# Mutating a minibinder against an Anisodus GRF-type domain-containing protein

Target, possibly one domain of the full protein: MFQVSCSSQMRCYCGMIANQFTSTTTSNPGRKFFKCPKPKRSSCGYWQWEDEEYIESFAGELMSSLDTFKNVIANLKSERDKLKEEIGALKGINQAEMNKVLKMRVFMMISWALFVAASIMK

Starting 67-residue minibinder: LKAAMRMLRSILRFVQRILKMMEDSMPDVPGGESRARSERTMRGLRRIIRLIKELLAMLADLEASLN

Backbone model:
């Protein structure tokens, strides 16, 4: 029986559920607004466009999401810079290791040649 | 990265349209608290517009550095 999915229920400053009306003005024809349900004499003065509550909520959520996205972008730029540094360092280390292996192999070949030559000569 | 920038540009246009609608609606807003609230909302939307433009610049810089 209870089946309320509408979230457009608004409360005035008195805490009461605000009444919903439809504008007939030329500037905002058909646009709906909420107003305090009490008579003017005891009214708290609450008045708000229906879609302004939505716009306000949307703006707040969007701002929060955009701030989070900004932080994600900043973190990605930091990680990119770290990876560029690591790649540069790894390239330098790899080159140094290859040079070391090449130097070792050259010394080994020369040593074997000298050993063989000495063995033949005597 | 291009898809994110395209999405941000679409959001920017949508927010700008909402801001224009609110500016055009101001004559019907009664004074006092209701008008002040509408003005605060419009300031919030203008801040969002600035932030979106900043994010587009940051993404463009990031895209350039990846090439």
């Amino acid at each position: 029986m209870f089946q309320v999915s509408c979230s457009s229920q608004m409360r005035c400053y008195c805490g009461m559920i605000a009444n919903q009306f439809t504008s007939t003005t030329t500037s905002n024809p058909g646009r709906k607004f909420f107003k305090c349900p009490k008579p003017k004499r005891s009214s708290c003065g609450y008045w708000q466009w229906e879609d302004e509550e939505y716009i306000e909520s949307f703006a707040g959520e969007l701002m929060s999401s955009l701030d989070t996205f900004k932080n994600v972008i900043a973190n990605l730029k930091s990680e990119r810079d770290k990876l560029k540094e690591e790649i540069g360092a790894l390239k330098g280390i790899n080159q140094a290791e290859m040079n070391k292996v090449l130097k070792m192999r050259v010394f080994m070949m020369i040593s074997w040649a000298l050993f063989v030559a000495a063995s033949i000569m005597k | 990265l291009k898809a994110a920038m395209r999405m941000l540009r679409s959001i920017l246009r949508f927010v700008q349209r909402i801001l224009k609608m609110m500016e055009d609606s101001m004559p019907d807003v009664p004074g006092g608290e209701s008008r002040a609230r509408s003005e605060r909302t419009m300031r919030g939307l203008r801040r969002i517009i600035r932030l979106i433009k900043e994010l587009l610049a940051m993404l463009a810089d990031l895209e350039a550095s990846l090439n």

The site had two parts. Target strands and loops presented Tyr13, Arg31 and Trp47, while a long helix ran from an acidic patch (Glu52, Glu53, Glu56) through a hydrophobic stretch to basic Lys77 and Arg80. The binder met them with two helices, mostly the second.

All structures and outcomes here were computed rather than measured, with each effect inferred by comparing predicted interfaces. Mutations always refer to the binder, and "the parent" means the best design at that point.

## 1. Ser25Ala/Ile48Lys/Leu59Met

Ser25, in binder helix 1, hydrogen-bonded to target Asn28 and Arg31. In helix 2, Ile48 sat against target Ala59, Leu62 and Met63, and Leu59 against target Phe69 and Ile73. With these mutations, predicted association deteriorated sharply, and no reliable pose emerged. Burying a lysine was a plausible cause, though it was not isolated.

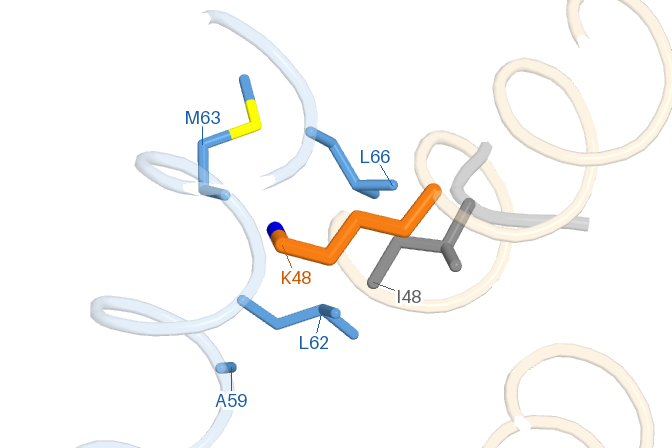
Ile48Lys near target Ala59, Leu62 and Met63, with the old side chain gray, the new one orange and target residues blue. In every panel, a dashed line is a polar contact in that particular model; the discussion ignores those that don't recur across predictions.

## 2. Glu33Ala/Ser38Thr

Early in binder helix 2, Glu33 touched target Tyr13 and Ser38 hydrogen-bonded to target Glu52. The predicted call was little change in binding. Alanine only grazed the ring, while threonine kept the hydrogen bonds, probably because it retained a hydroxyl.

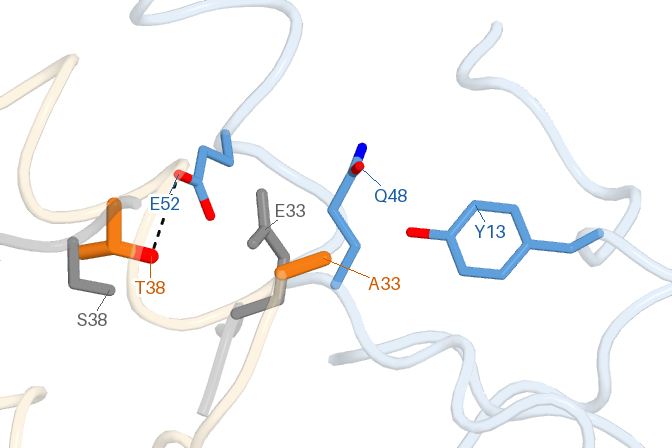
Ser38Thr and Glu33Ala with target Tyr13, Gln48 and Glu52.

## 3. Thr41Asn/Leu51Asp

Midway along binder helix 2, Thr41 contacted target Glu56, and Leu51 met target Leu66. Modelled binding moved in neither direction. Asn41 hydrogen-bonded to target Glu52. Asp51 paired with target Lys70 but lay near target Asp67, so attraction and repulsion may have cancelled.

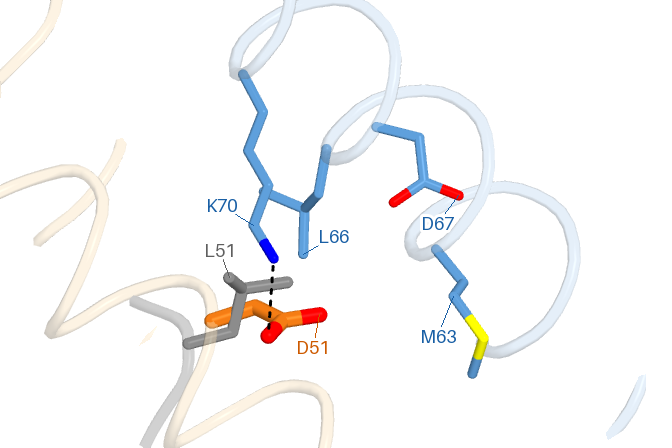
Leu51Asp with target Leu66, Asp67 and Lys70.

## 4. Pro30Phe/Arg37Glu/Ile48Val

Pro30, in the binder's loop, rested on target Trp47. Arg37 bonded to target Gln48 and Glu56, and Ile48 faced the hydrophobic stretch. On this prediction, the mutant would bind more weakly. Its placement was uncertain, but glutamate beside the acidic patch was a reasonable suspect.

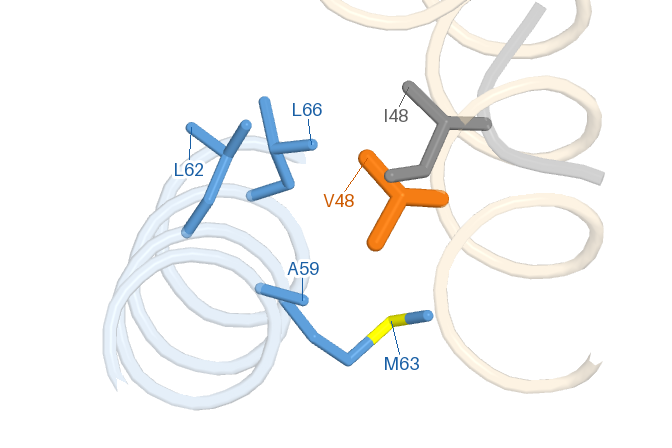
Ile48Val with target Ala59, Leu62 and Met63.

## 5. Ser25Tyr/Arg37Tyr

Binder Ser25 made polar contacts with target Asn28 and Arg31, as Arg37 did with target Gln48 and Glu56. With tyrosine at both positions, computed association fell steeply. No dependable pose remained, perhaps because the rings were too bulky.

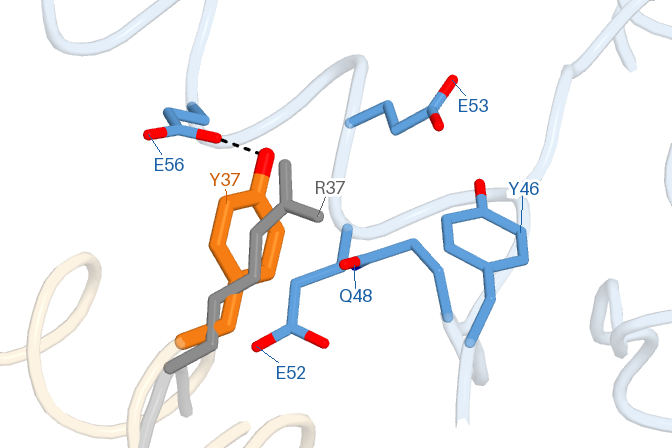
Arg37Tyr with target Gln48, Glu52 and Glu56.

## 6. Glu33Arg/Ser34Asn

Binder Glu33 lay against target Tyr13, and Ser34 hydrogen-bonded to the backbone of target Trp47. The prediction called for enhanced binding, and this mutant became the parent. Arg33 kept the ring contact. Asn34 kept the backbone bond, added hydrogen bonds to target Tyr13 and the Gly45 backbone, and nestled against target Tyr46 and Trp47. Its amide, both donor and acceptor, probably reached partners that serine could not.

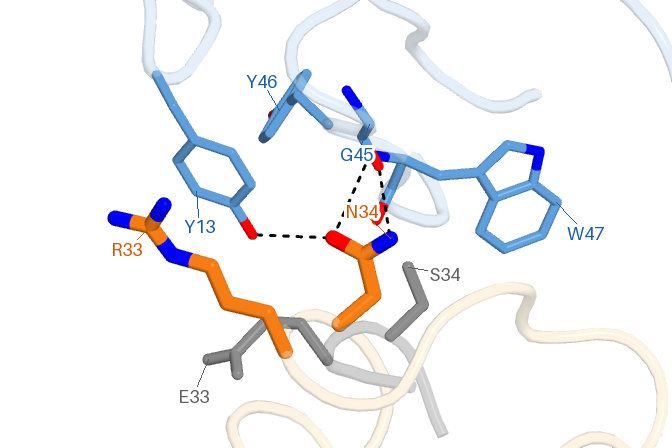
Ser34Asn and Glu33Arg with target Tyr13, Gly45, Tyr46 and Trp47.

## 7. Ser38Leu/Thr41Arg

In this parent, Ser38 hydrogen-bonded to target Glu52, while Thr41 only brushed the acidic patch. Predicted binding went up, and both mutations were carried forward. Leu38 leaned on target Glu52, and Arg41 formed salt bridges with target Glu52, Glu53 and Glu56. Charge complementarity was a likely reason, although leucine may have contributed.

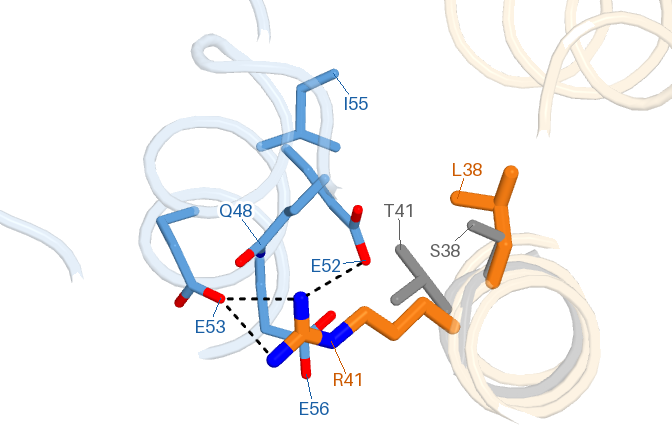
Thr41Arg and Ser38Leu with target Glu52, Glu53 and Glu56.

## 8. Arg41Glu/Glu54Tyr

Binder Arg41 bridged the acidic patch, and Glu54 paired with target Lys70. As modelled, these mutations would weaken binding. Glu41 faced like charges on target Glu52 and Glu56, and Tyr54 scarcely reached the lysine, suggesting an electrostatic cost at both sites.

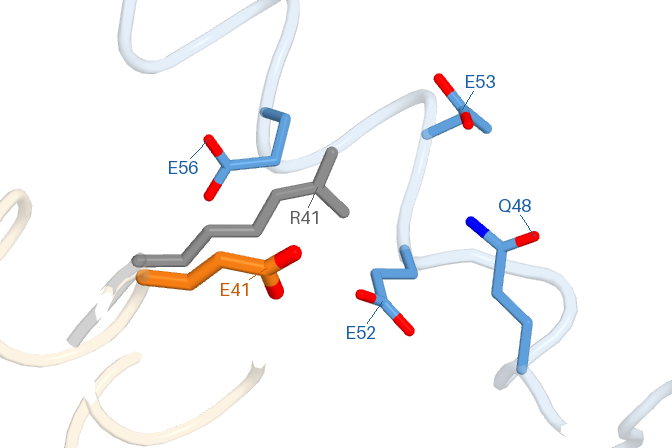
Arg41Glu with target Glu52, Glu53 and Glu56.

## 9. Arg37Asn/Leu38Tyr

Binder Arg37 hydrogen-bonded to target Tyr13 and the Trp47 backbone and paired with target Glu52, which binder Leu38 also touched. With these mutations, predicted association deteriorated. Tyr38 maintained its contact, but Asn37 only skimmed target Tyr13, presumably lacking arginine's reach and charge.

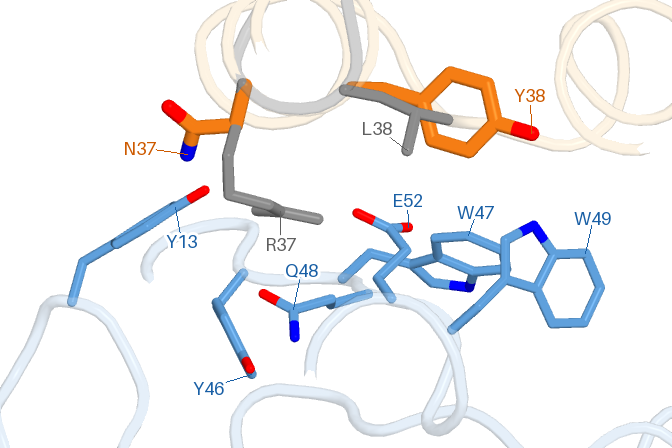
Arg37Asn and Leu38Tyr with target Tyr13, Trp47 and Glu52.

## 10. Ser25Ala/Asn34Ile

Binder Ser25 hydrogen-bonded to target Arg31, and Asn34 to target Tyr13, Gly45 and Trp47. The computed verdict was greatly reduced binding, with no trustworthy pose. Neither new side chain could hydrogen-bond, which may explain the loss.

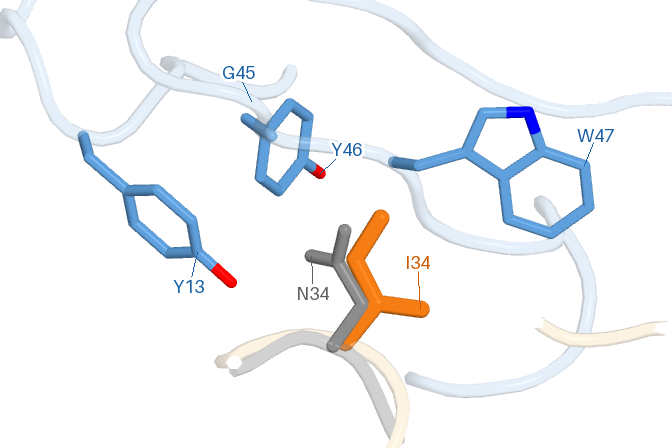
Asn34Ile, laid onto the parent's pose, with target Tyr13, Gly45 and Trp47.

## 11. Leu51Ile/Leu62Phe

Binder Leu51 touched target Leu66, while binder Leu62, late in helix 2, met target Lys77 and Arg80. Expected binding stayed about level, so the parent was retained. Ile51 additionally reached target Met63 and Phe62 reached target Leu76, but binder Glu54 lost its salt bridge, possibly offsetting the extra packing.

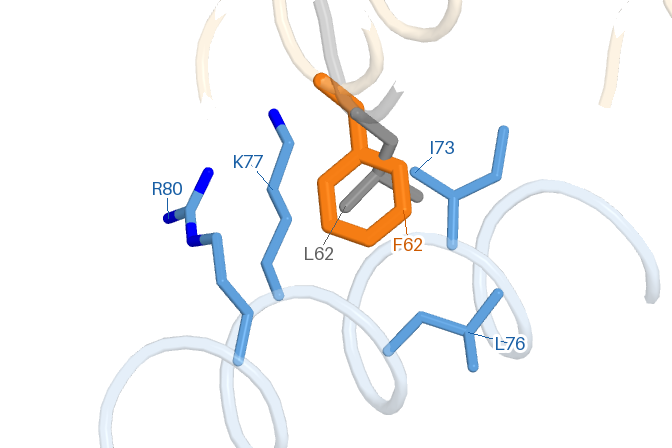
Leu62Phe with target Leu76, Lys77 and Arg80.

## 12. Glu39Arg/Leu55Ile/Glu63Asp

In binder helix 2, Leu55 contacted target Leu66 and Lys70, while Glu39 and Glu63 had no stable target partners. On this prediction, binding would be stronger, and the mutant became the parent. Binder Ile55 also reached target Phe69, and nearby Met58 gained target Ala74 and Lys77. Isoleucine's branching may have improved the fit. Arg39 and Asp63 stayed off the interface, though indirect effects remained possible.

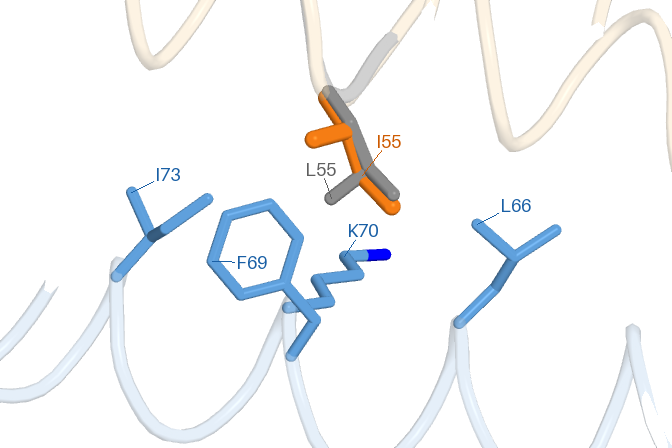
Leu55Ile, with the old binder laid onto the new pose, beside target Leu66, Phe69 and Lys70.

## 13. Arg33His/Arg41Gln

Binder Arg33 rested on target Tyr13, and Arg41 engaged the acidic patch. With both replaced, modelled association declined. His33 lost contact, and binder Asn34 lost its bond to target Tyr13. Gln41 hydrogen-bonded to target Glu52 and Glu56, probably a poor substitute for salt bridges.

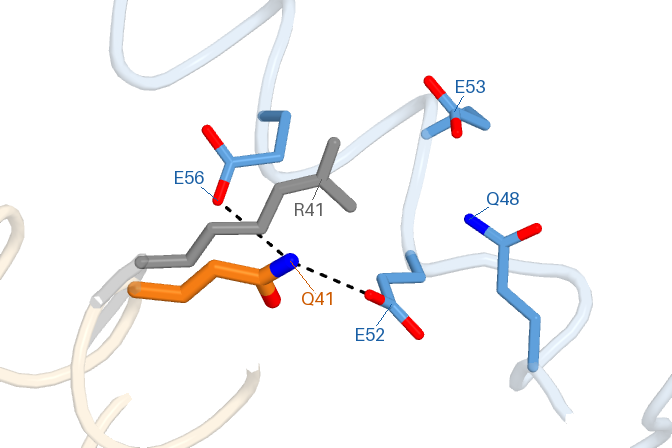
Arg41Gln with target Glu52, Glu53 and Glu56.

## 14. Leu1Tyr/Met58Arg/Leu59Tyr

The binder's terminal Leu1 grazed target Ile110. Met58 lay among target Lys70, Ile73, Ala74 and Lys77, and Leu59 against target Phe69 and Ile73. The predicted call was much weaker binding. Tyr1 made no lasting contact, Arg58 faced the like charge of target Lys77, and Tyr59 hardly met target Ile73. Lost packing and repulsion probably combined.

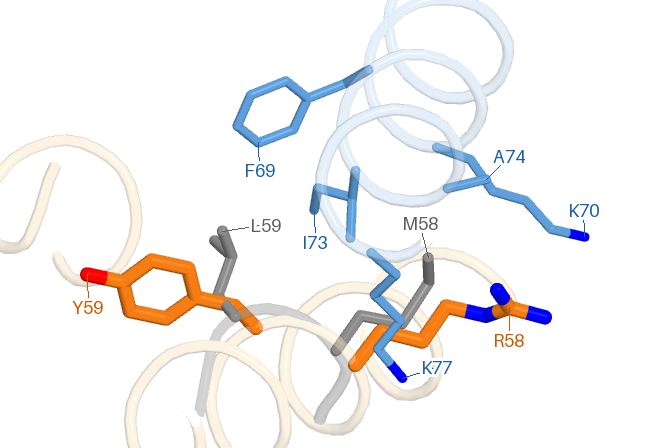
Met58Arg and Leu59Tyr with target Phe69, Ile73 and Lys77.

## 15. Pro30Asp/Asn34Tyr/Met58Tyr

Binder Pro30 and Asn34 both contacted target Trp47, while Met58 covered the area around target Ile73. Computed binding went sharply downward. No pose was reliable enough to show why, although tyrosine was unlikely to reproduce asparagine's hydrogen bonds.

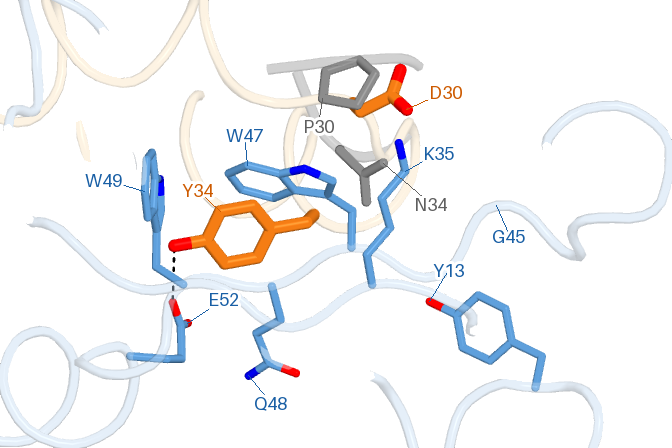
Asn34Tyr and Pro30Asp with target Tyr13, Gly45 and Trp47.

## 16. Asn34Ser/Arg41Ile

Binder Asn34 bonded to target Tyr13, Gly45 and Trp47, and Arg41 to the acidic patch. By this prediction, the mutant would bind far more weakly. Ser34 held only target Trp47, and Ile41 merely touched target Glu56. Thinning both polar networks together likely explained the size of the drop.

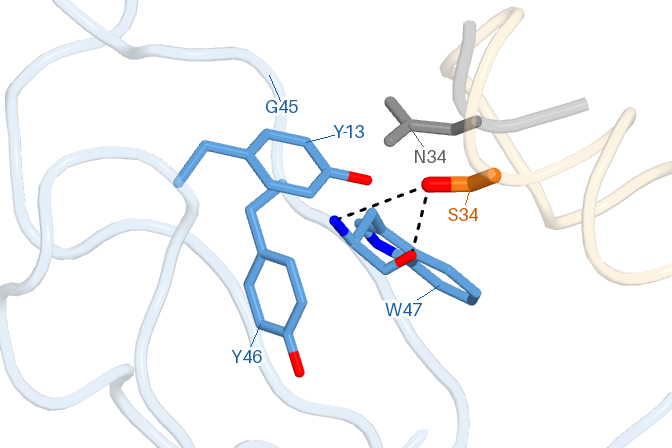
Asn34Ser with target Tyr13, Gly45 and Trp47.

## 17. Arg33Leu/Leu45Tyr/Leu51Ile

Binder Arg33 touched target Tyr13, Leu45 brushed target Ile55 and Ala59, and Leu51 met target Leu66. With these mutations, predicted association worsened. Tyr45 settled against target Ile55, Phe58 and Ala59, and Ile51 added target Met63. However, Leu33 left target Tyr13 and binder Asn34 lost its bond there, which may have outweighed those gains.

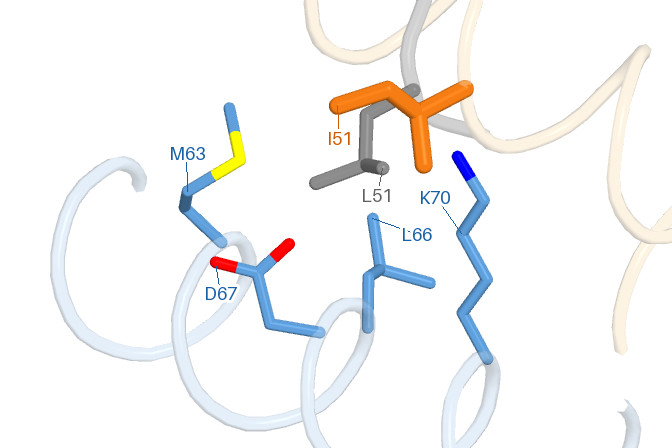
Leu51Ile with target Met63 and Leu66.

## 18. Met22Tyr/Leu59Met/Asp61Gln

Met22, in binder helix 1, grazed target Ile55. Leu59 contacted target Phe69 and Ile73, and Asp61 paired with target Lys77 and Arg80. The modelled verdict was reduced binding. Tyr22 made fuller contact and Met59 kept leucine's partners, but neutral Gln61 lost the salt bridges, a plausible cause.

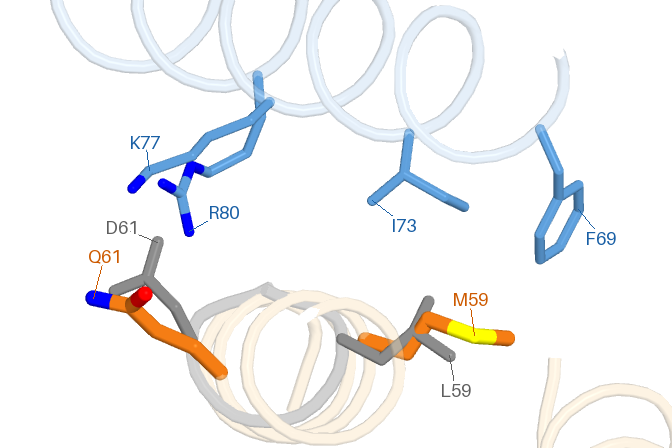
Leu59Met and Asp61Gln with target Phe69, Ile73, Lys77 and Arg80.

## 19. Asn34Ser/Leu38Ser/Leu51Lys

Binder Asn34 linked target Tyr13, Gly45 and Trp47, while Leu38 touched target Glu52 and Leu51 target Leu66. Predicted binding headed steeply down. Ser34 again held only target Trp47, and Ser38 scarcely reached the glutamate. Lys51 paired with target Asp67 but approached target Lys70. The drop echoed mutant 16, pointing to Asn34Ser without isolating it.

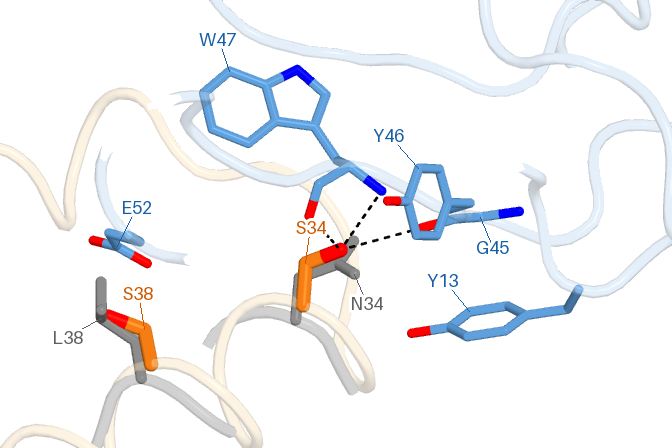
Asn34Ser and Leu38Ser with target Tyr13, Trp47 and Glu52.

## The best design and what this target wants

Mutant 12 was the best overall, with a confidently modelled interface and far better predicted binding than the start. It carried Glu33Arg/Ser34Asn/Ser38Leu/Glu39Arg/Thr41Arg/Leu55Ile/Glu63Asp.

Final sequence: LKAAMRMLRSILRFVQRILKMMEDSMPDVPGGRNRARLRRRMRGLRRIIRLIKEILAMLADLDASLN

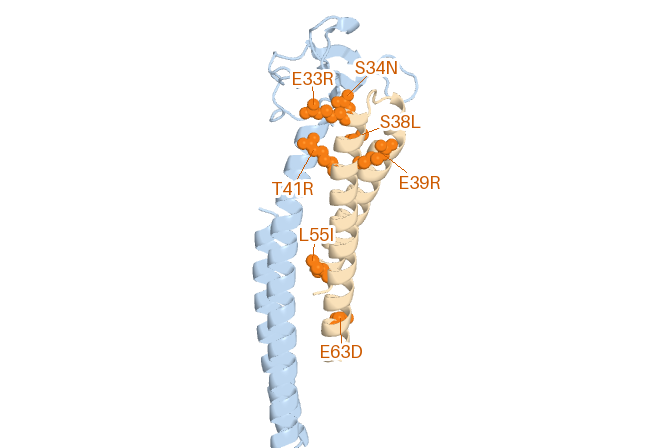
The final complex, with the target pale blue, the binder pale orange and side chains that differ from the start as orange spheres.

Since mutations always came in groups, the preferences at single positions are inferences. Near target Tyr13 and Trp47, the predictions favored arginine at binder position 33 and a compact amide, asparagine, at 34. Facing the acidic patch, they favored long, positive side chains at 37 and 41, alongside leucine at 38. Farther along, they favored nonpolar binder residues at 48, 55, 58 and 59, then an acid at 61 for target Lys77 and Arg80. Binder position 51 appeared more tolerant.

The predictions disfavored removing the binder's interface arginines, replacing Asn34, or putting positive charge at 48 or 58. Every mutant that replaced binder Ser25 also lost a reliable pose. Extra packing elsewhere did not appear to make up for broken polar contacts around target Tyr13 and the acidic patch.